User: An exposed phenylalanine on a strand of Toxin HicA, from Bacillota, marks the site this antibody Fv is modelled against.

The target is: MSNRPRAYNIREFKEILKKNGYVFVRKGKGDHSIYSNGKTTIAIAKHMNKMIALRLIKENNLKTD

The starting design is: VH: EVQLVQSGAEVKKPGESLKISCKGSGYTLTNYIFAWVRQMPGKGLEWMGMILDKHSDRRYSPSFQGQVTISADKSITTAYLQWSSLKASDTAMYYCARRELTGDDSPLYWGQGTLVTVSS VL: DIVMTQTPLSSPVTLGQPASISCRSSQSVEDDIGDYMLSWLQQRPGQPPRLLIYKASNRFSGVPDRFSGSGAGTDFTLKISRVEAEDVGVYYCMQNLAVQYTFGGGTKVEIK

Backbone model:
């Protein structure tokens, strides 16, 4: 079986953030949304795409299951 | 039905310490935000701070930073609000409110309140 | 901080007549998927707050259909179509977009 992560839409990625303890804190520049788990932050843009979601998952070691 | 049960009313003197609690019951939930809300006599609602119990993320309103400590037990079922040195101006009703992080429609559930009276 | 400005401060109403409460936020409370994270709470005398409306217009379970919420952007309204005696209390709007919830100043609904 391939280990490729599936594409995530913004609704699904928001649920991944919640599972990993990230909560919305504030809006940032350019209508970005700022999420934080108390230690680090993740900024997401309005135009989320598959490659951005996968990069953020990898960079922040986010659990997806 | 989800219920938050808070510890009972307290009558204290200035300078005393106090720890009040908020225990969740009714459901097995995996990821909560517990918030503490103050209501001074005859006044509105004020967010004091929160704890995300699974990750021990604690945040405070600037007005309450350094004035109180918010914590939770290891089992993630009880949240606490504590003062190291109470002031008369801490006299108020204190509510806890809880929501589940997962899901789109998680409601905000409120405890019954804990009246704290601080007087000489 | 997202500031919530609520009007009127007091709403004396004759039984059976409508009441309307306004809430304005200092910035958008729209989340990433398009929901307005604006709630309305009711606090009856001597009771804790309880949820009436969430996401601007959704009635919470068990809330009578005489309560309705509307609005978009930064302007929101709670309406009670026919006020009953049990509706006496203070009503608060609240944003829960950010983890630091902020509340309107409250509107006291009372029978005149």
């Amino acid at each position: 079986m391939s280990n490729r992560p599936r594409a995530y839409n913004i609704r699904e990625f928001k649920e991944i953030l919640k599972k990993n303890g990230y909560v919305f804190v504030r809006k940032g520049k350019g209508d970005h949304s700022i999420y934080s788990n108390g230690k680090t932050t993740i900024a997401i843009a309005k135009h989320m795409n598959k490659m951005i979601a996968l990069r953020l998952i990898k960079e922040n070691n986010l659990k997806t299951d | 039905e989800v219920q938050l049960v808070q510890s009972g009313a307290e009558v204290k003197k200035p300078g005393e310490s106090l720890k009040i609690s908020c225990k969740g019951s009714g459901y097995t939930l995996t990821n909560y935000i517990f918030a503490w809300v103050r209501q001074m006599p005859g006044k509105g609602l004020e967010w004091m701070g929160m704890i995300l119990d699974k990750h021990s993320d604690r945040r405070y309103s600037p007005s309450f930073q350094g004035q109180v400590t918010i914590s939770a037990d290891k089992s993630i079922t009880t949240a606490y609000l504590q003062w190291s040195s109470l002031k008369a101006s801490d006299t108020a009703m204190y509510y806890c409110a809880r929501r589940e992080l997962t899901g789109d429609d998680s409601p905000l559930y409120w405890g019954q309140g804990t009246l704290v009276t601080v007087s000489s | 901080d997202i500031v919530m400005t609520q009007t009127p401060l007091s709403s004396p109403v004759t039984l059976g007549q409508p009441a309307s409460i306004s809430c304005r936020s200092s910035q958008s409370v729209e989340d990433d998927i398009g929901d307005y994270m604006l709630s309305w709470l009711q606090q009856r005398p001597g009771q804790p707050p309880r949820l009436l409306i969430y996401k601007a217009s959704n009635r919470f379970s068990g809330v009578p259909d005489r309560f309705s919420g509307s609005g978009a952007g930064t302007d929101f309204t709670l309406k009670i179509s026919r006020v009953e005696a049990e509706d006496v209390g203070v009503y608060y709007c609240m944003q829960n977009l950010a983890v630091q919830y902020t509340f309107g100043g409250g509107t006291k609904v009372e029978i005149k």

How do they meet?

Advisor: The light chain gathers around that residue, target Phe24, while the heavy chain reaches the neighbouring helix and loops. Binder residues are labelled heavy or light, and numbering is sequential along each chain. Every interface here is generated by a model, and every effect on binding is predicted from its score rather than measured.

User: With the start as the baseline, what does heavy K54L do?

Advisor: Heavy Lys54, in CDR-H2, only grazes target Lys19. The substitution is predicted to be tolerated, with no gain, so the baseline stays. Leucine brushes target Lys19 and Gly21, and light Glu30 loses its backbone hydrogen bond to target Lys27. The positive charge seems dispensable here.

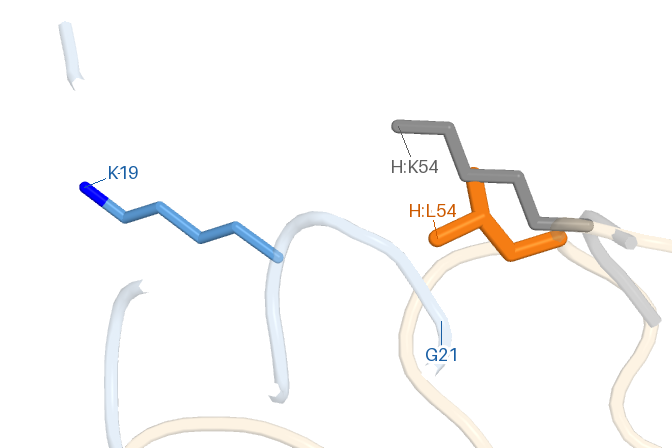
Heavy K54L is shown beside target Lys19 and Gly21, with the old side chain gray, the new one orange and target residues blue. Here and below, any dashes link polar atoms that lie close in one sampled model; the discussion ignores those that don't recur across predictions.

User: And heavy K54G?

Advisor: Replacing the same lysine with glycine is inferior by the score. No reliable pose emerges, though glycine may make the loop too flexible.

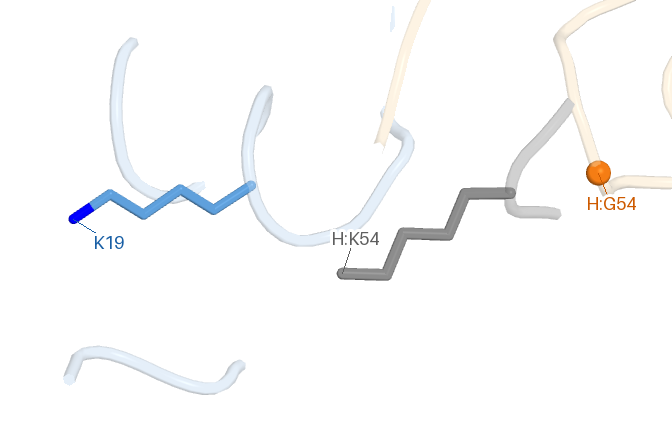
Heavy K54G is shown with target Lys19.

User: What about heavy D57K?

Advisor: Heavy Asp57, also in CDR-H2, rests on target Gly38 and hydrogen-bonds to its backbone. Reversing the charge is predicted to be damaging. The new pose is uncertain, but lysine may forfeit that bond and sit unfavorably near target Lys39.

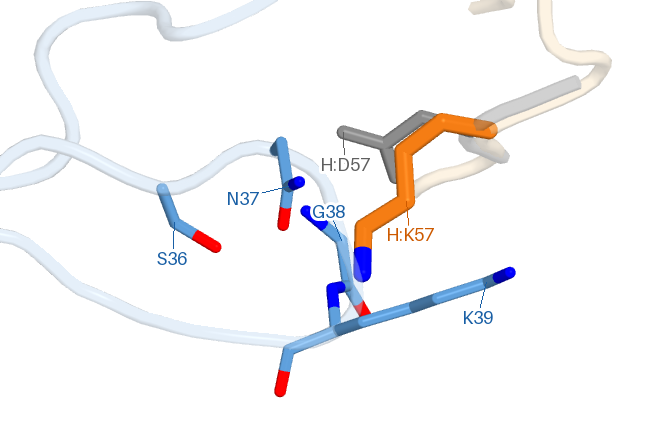
Heavy D57K is laid onto the earlier design's pose, with target Ser36, Asn37, Gly38 and Lys39.

User: How does heavy D104E fare?

Advisor: Heavy Asp104, in CDR-H3, has no consistent contact with the target. Glutamate is inferior by the score. The variant cannot be placed confidently, and the contacts do not explain the decline.

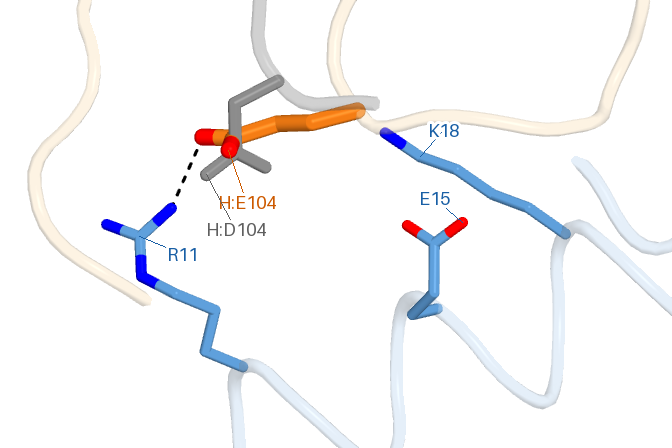
Heavy D104E appears with target Arg11, Glu15 and Lys18.

User: What happens with light L97D?

Advisor: Light Leu97, in CDR-L3, lies against target Phe24. This trial is predicted to be severely damaging. There is no dependable pose, but burying a carboxylate against an aromatic ring would probably cost both hydration and hydrophobic contact.

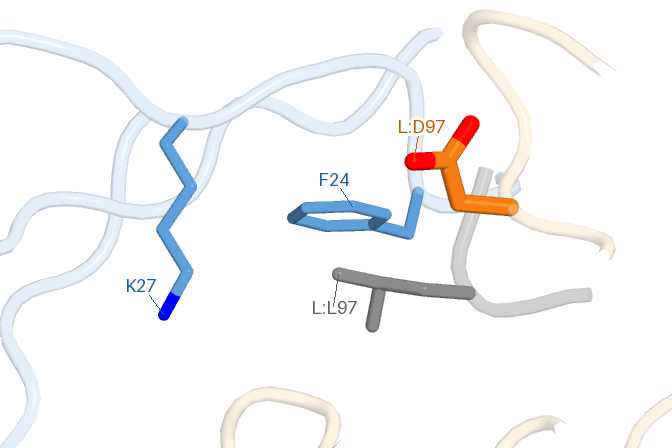
Light L97D is shown with target Phe24 and Lys27.

User: And heavy L52Y?

Advisor: Heavy Leu52, in CDR-H2, sits against target Gly21. By the score, tyrosine is inferior. Its placement is unresolved, and the ring may be too large for so close an approach to the target backbone.

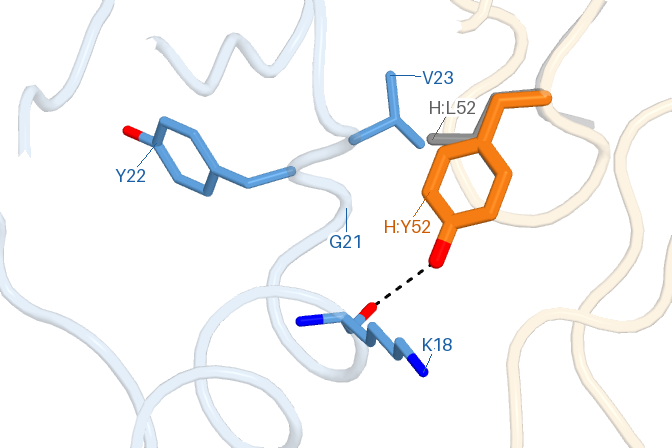
Heavy L52Y appears with target Lys18, Gly21, Tyr22 and Val23.

User: What does light D31I do?

Advisor: Light Asp31, in CDR-L1, forms a salt bridge with target Lys14. Isoleucine is predicted to be damaging. The model settles on no pose, but losing the lysine's charged partner is a likely cause.

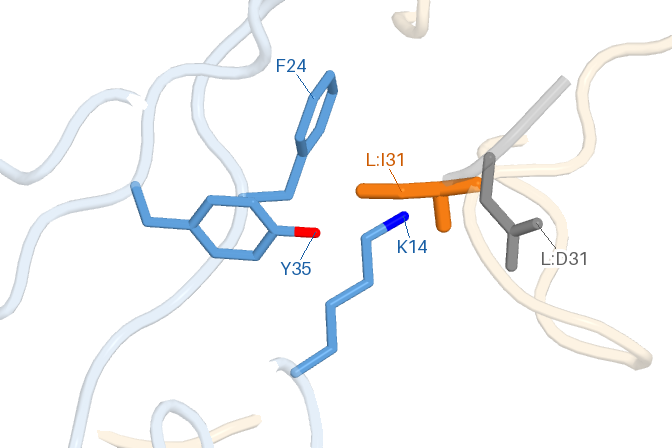
Light D31I is shown with target Lys14, Phe24 and Tyr35.

User: How about light L97F?

Advisor: This exchanges the leucine touching target Phe24 for an aromatic ring. The result is inferior by the score, so the start remains the baseline. No trustworthy pose is available. Taken with the aspartate trial, it suggests that this position needs the right shape as well as hydrophobicity.

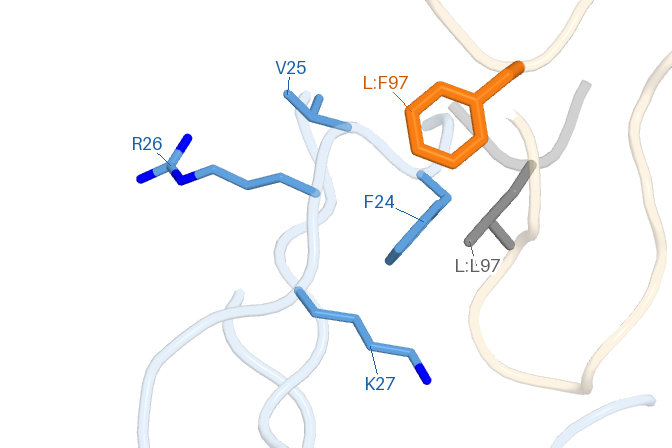
Light L97F appears with target Phe24, Val25, Arg26 and Lys27.

User: What follows from heavy H55N?

Advisor: Heavy His55, in CDR-H2, contacts target Asn20 and Gly21 and hydrogen-bonds to the latter's backbone. Asparagine is predicted to be advantageous and joins the baseline. It bonds to the backbone of target Asn37 instead, while hydrogen bonds from heavy Arg59 to the target Ser36 backbone and from the light Glu30 backbone to target Lys27 disappear. A compact amide may fit better between these target loops.

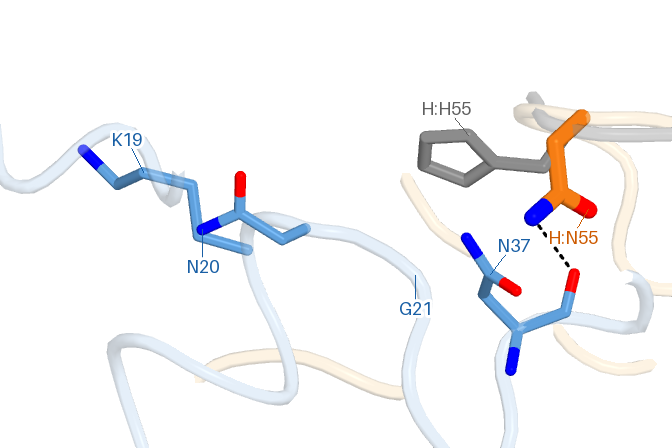
Heavy H55N is shown with target Lys19, Asn20, Gly21 and Asn37.

User: On that baseline, what does heavy T102L do?

Advisor: Heavy Thr102, in CDR-H3, leans on target Lys18. Leucine is superior by the score and is carried forward. It spreads over target Glu15, Lys18 and Lys19, probably benefiting from the nonpolar stems of these charged helix residues.

Nearby, heavy Leu101 gains a backbone hydrogen bond to target Lys18 but leaves target Val23. Heavy Arg59 regains its bond to the target Ser36 backbone, and heavy Asn31 loses one to the target Lys18 backbone.

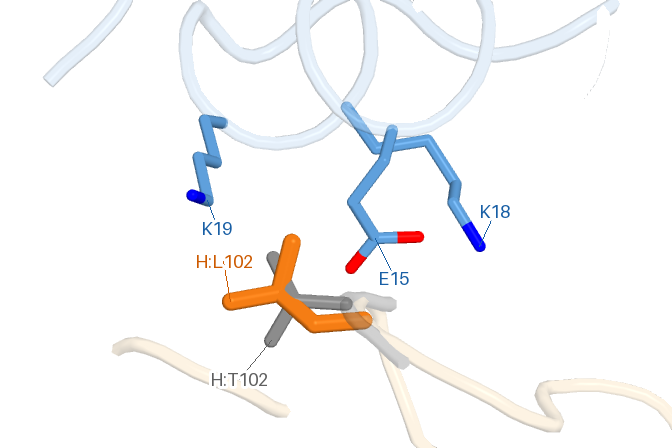
Heavy T102L appears with target Glu15, Lys18 and Lys19.

User: And heavy D57L?

Advisor: In this baseline, heavy Asp57 only skims target Ser36, Asn37 and Gly38. Leucine is predicted to be tolerated, scoring about level, and is not kept. It packs against target Val23, Asn37 and Gly38. Heavy Arg59 trades its bond to target Ser36 for contact with Val25, and light Asp32 stops packing against target Tyr35. These gains and losses may cancel.

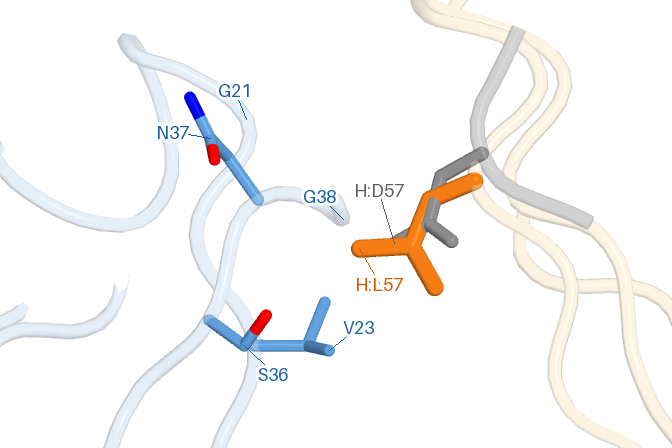
Heavy D57L is shown with target Gly21, Val23, Ser36, Asn37 and Gly38.

User: What about heavy L101D?

Advisor: Heavy Leu101, in CDR-H3, lies along target Lys18 and makes a backbone hydrogen bond to it. Aspartate is far inferior by the score. With no reliable pose, the reason is tentative: nonpolar contact with the lysine may matter more here than an opposite charge.

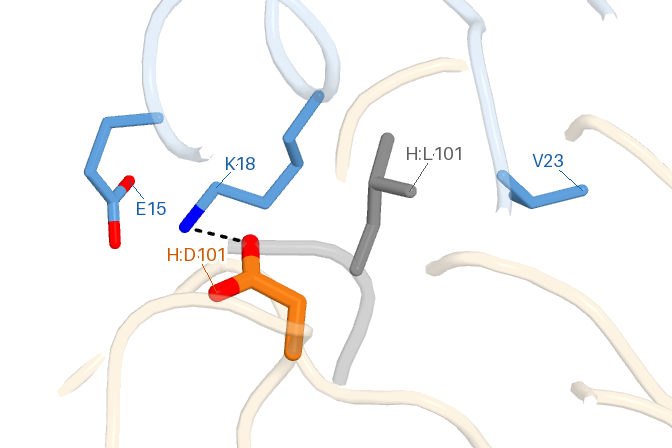
Heavy L101D appears with target Glu15, Lys18 and Val23.

User: How does heavy K54F compare?

Advisor: Heavy Lys54 now hydrogen-bonds to the backbone of target Lys19. The substitution is predicted to be damaging. Phenylalanine merely brushes target Lys18, Lys19 and Gly21, although heavy Leu52 gains contact with target Val23. Since leucine is tolerated on the starting baseline, a poorly fitting ring may matter alongside the lost bond.

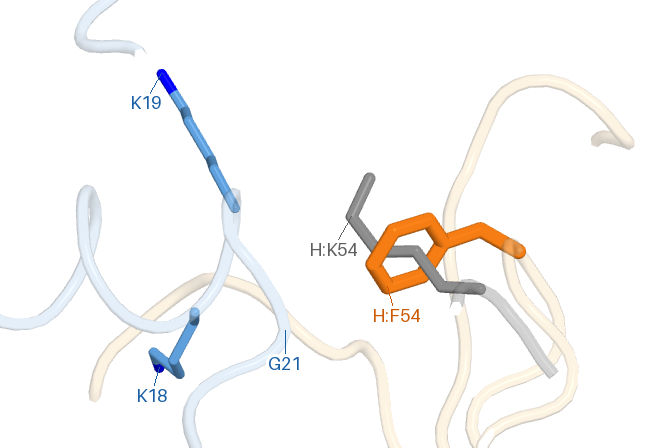
Heavy K54F is shown with target Lys18, Lys19 and Gly21.

User: And heavy L102N?

Advisor: Heavy Leu102 covers target Glu15, Lys18 and Lys19. Asparagine comes out inferior by the score. It retains only a glancing contact with target Glu15, and heavy Leu101 loses its backbone bond to target Lys18. As the two side chains are similar in size, leucine's hydrophobicity is probably what counts.

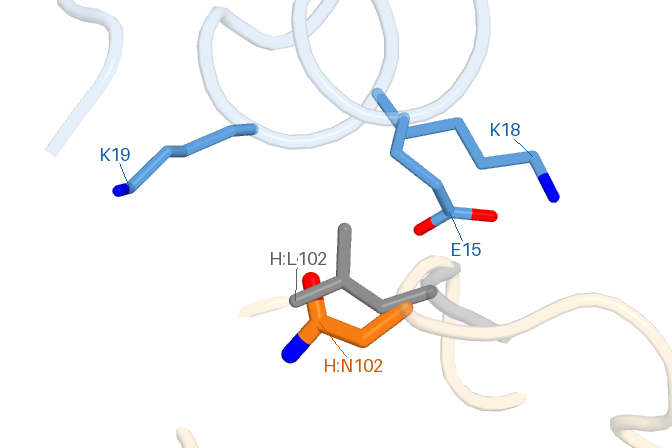
Heavy L102N appears with target Glu15, Lys18 and Lys19.

User: What does heavy R59D do?

Advisor: Heavy Arg59, in CDR-H2, hydrogen-bonds to the backbone of target Ser36. This reversal is predicted to be strongly damaging. The resulting pose is uncertain, but a short acidic side chain probably cannot replace arginine's reach or its hydrogen-bond donors.

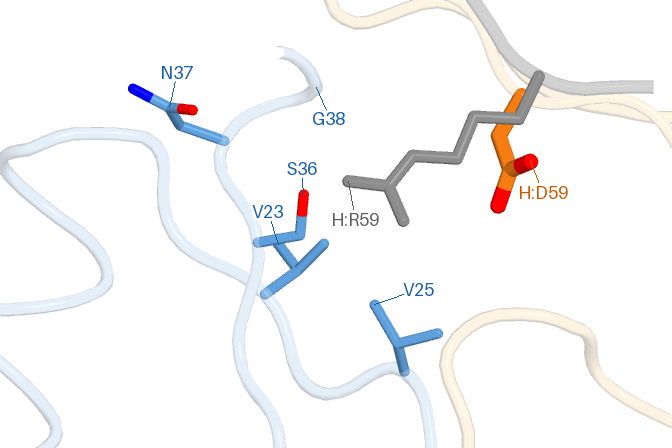
Heavy R59D is laid onto the earlier design's pose, with target Val23, Val25, Ser36, Asn37 and Gly38.

User: How about heavy D57F?

Advisor: Heavy Asp57 still makes only faint contact with target Ser36, Asn37 and Gly38. Phenylalanine is predicted to be advantageous and enters the baseline. Its ring packs against all three, plus target Val23 and Val25. Heavy Arg59 loses its bond to target Ser36, and light Asp32 its packing against target Tyr35. Leucine incurs the same losses, so the ring's broader coverage probably makes the difference.

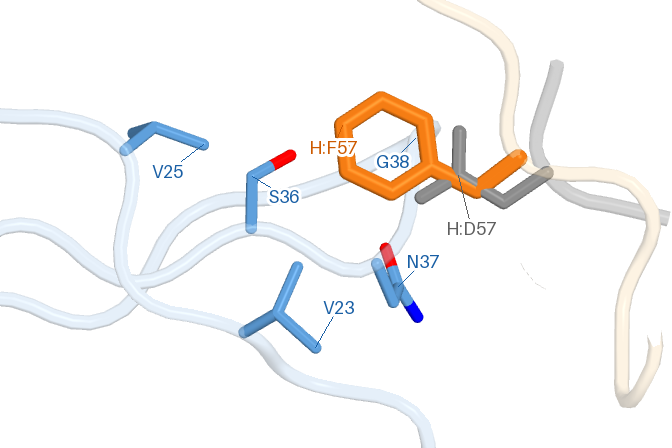
Heavy D57F is shown with target Val23, Val25, Ser36, Asn37 and Gly38.

User: What happens with heavy L101E?

Advisor: Heavy Leu101 still holds target Lys18 through packing and a backbone hydrogen bond. By the score, glutamate is far inferior. It hardly reaches target Lys18 and Gly21. Heavy Leu52 loses its packing against target Gly21, as does heavy Lys54 against Asn20 and Gly21, though light Glu30 and Asp32 regain contacts with target Lys27 and Tyr35, respectively. Both acids fare badly here, suggesting a need for a nonpolar side chain.

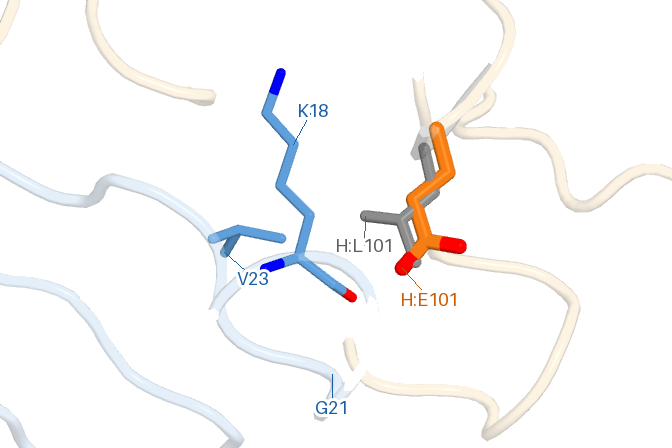
Heavy L101E appears with target Lys18, Gly21 and Val23.

User: And heavy F57A?

Advisor: Heavy Phe57 spans target Val23, Val25 and Ser36 through Gly38. Alanine is predicted to be severely damaging. It just grazes target Asn37 and Gly38, while heavy Lys54 loses its packing and heavy Asn55 its bond to target Gly21. Heavy Asp104 gains a salt bridge with target Arg11 but approaches the like-charged Glu15, and heavy Arg59 aside, another arginine, heavy Arg99, nears target Lys18. The ring seems both to cover the valines and to steady the surrounding interface.

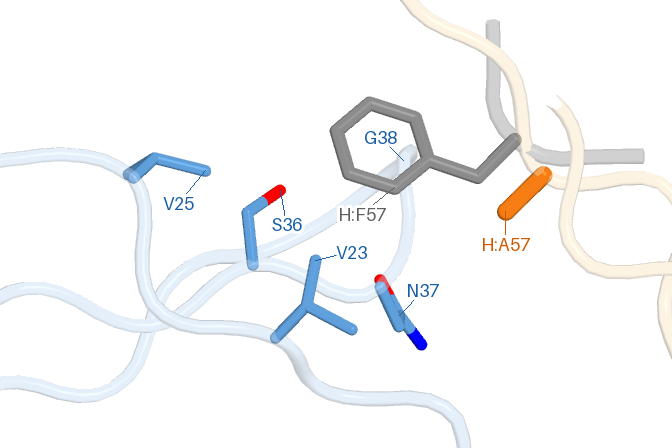
Heavy F57A is shown with target Val23, Val25, Ser36, Asn37 and Gly38.

User: Which design ranks highest overall?

Advisor: The one carrying heavy H55N, D57F and T102L is far superior to the start by the score, and its interface is confidently predicted.

Its sequence is: VH: EVQLVQSGAEVKKPGESLKISCKGSGYTLTNYIFAWVRQMPGKGLEWMGMILDKNSFRRYSPSFQGQVTISADKSITTAYLQWSSLKASDTAMYYCARRELLGDDSPLYWGQGTLVTVSS VL: DIVMTQTPLSSPVTLGQPASISCRSSQSVEDDIGDYMLSWLQQRPGQPPRLLIYKASNRFSGVPDRFSGSGAGTDFTLKISRVEAEDVGVYYCMQNLAVQYTFGGGTKVEIK

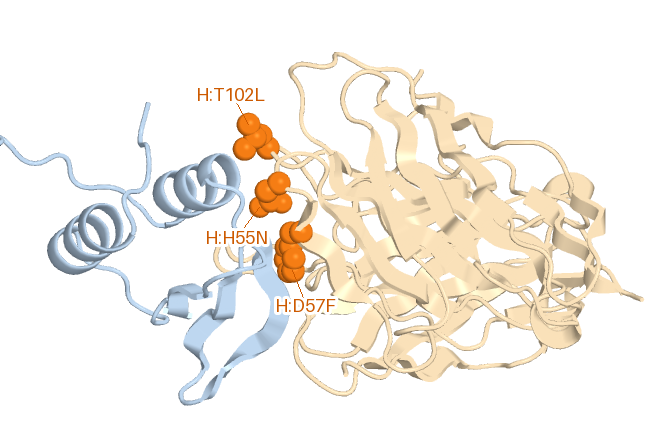
The whole final complex is shown with the target pale blue, the binder pale orange and the side chains that differ from the start as orange spheres.

User: What does this target want from a binder?

Advisor: The predictions favor well-fitted hydrophobic contacts: phenylalanine at heavy 57 over target Val23 and Val25, leucines at heavy 101 and 102 around target Lys18, and leucine at light 97 against target Phe24. Around these, they favor asparagine at heavy 55 bonding to the target backbone, arginine at heavy 59 beside target Val25, and aspartate at light 31 paired with target Lys14. The modelled interface also joins light Val99 to target Phe24 backbone to backbone and pairs heavy Asp105 with target Lys18, though no trial tests either.

The predictions most strongly disfavor acids at light 97, heavy 59 and heavy 101, and alanine at heavy 57. They also count against aromatic rings at heavy 52, heavy 54 and light 97, glycine at heavy 54, lysine at heavy 57, small polar residues at heavy 102 and a longer acid at heavy 104.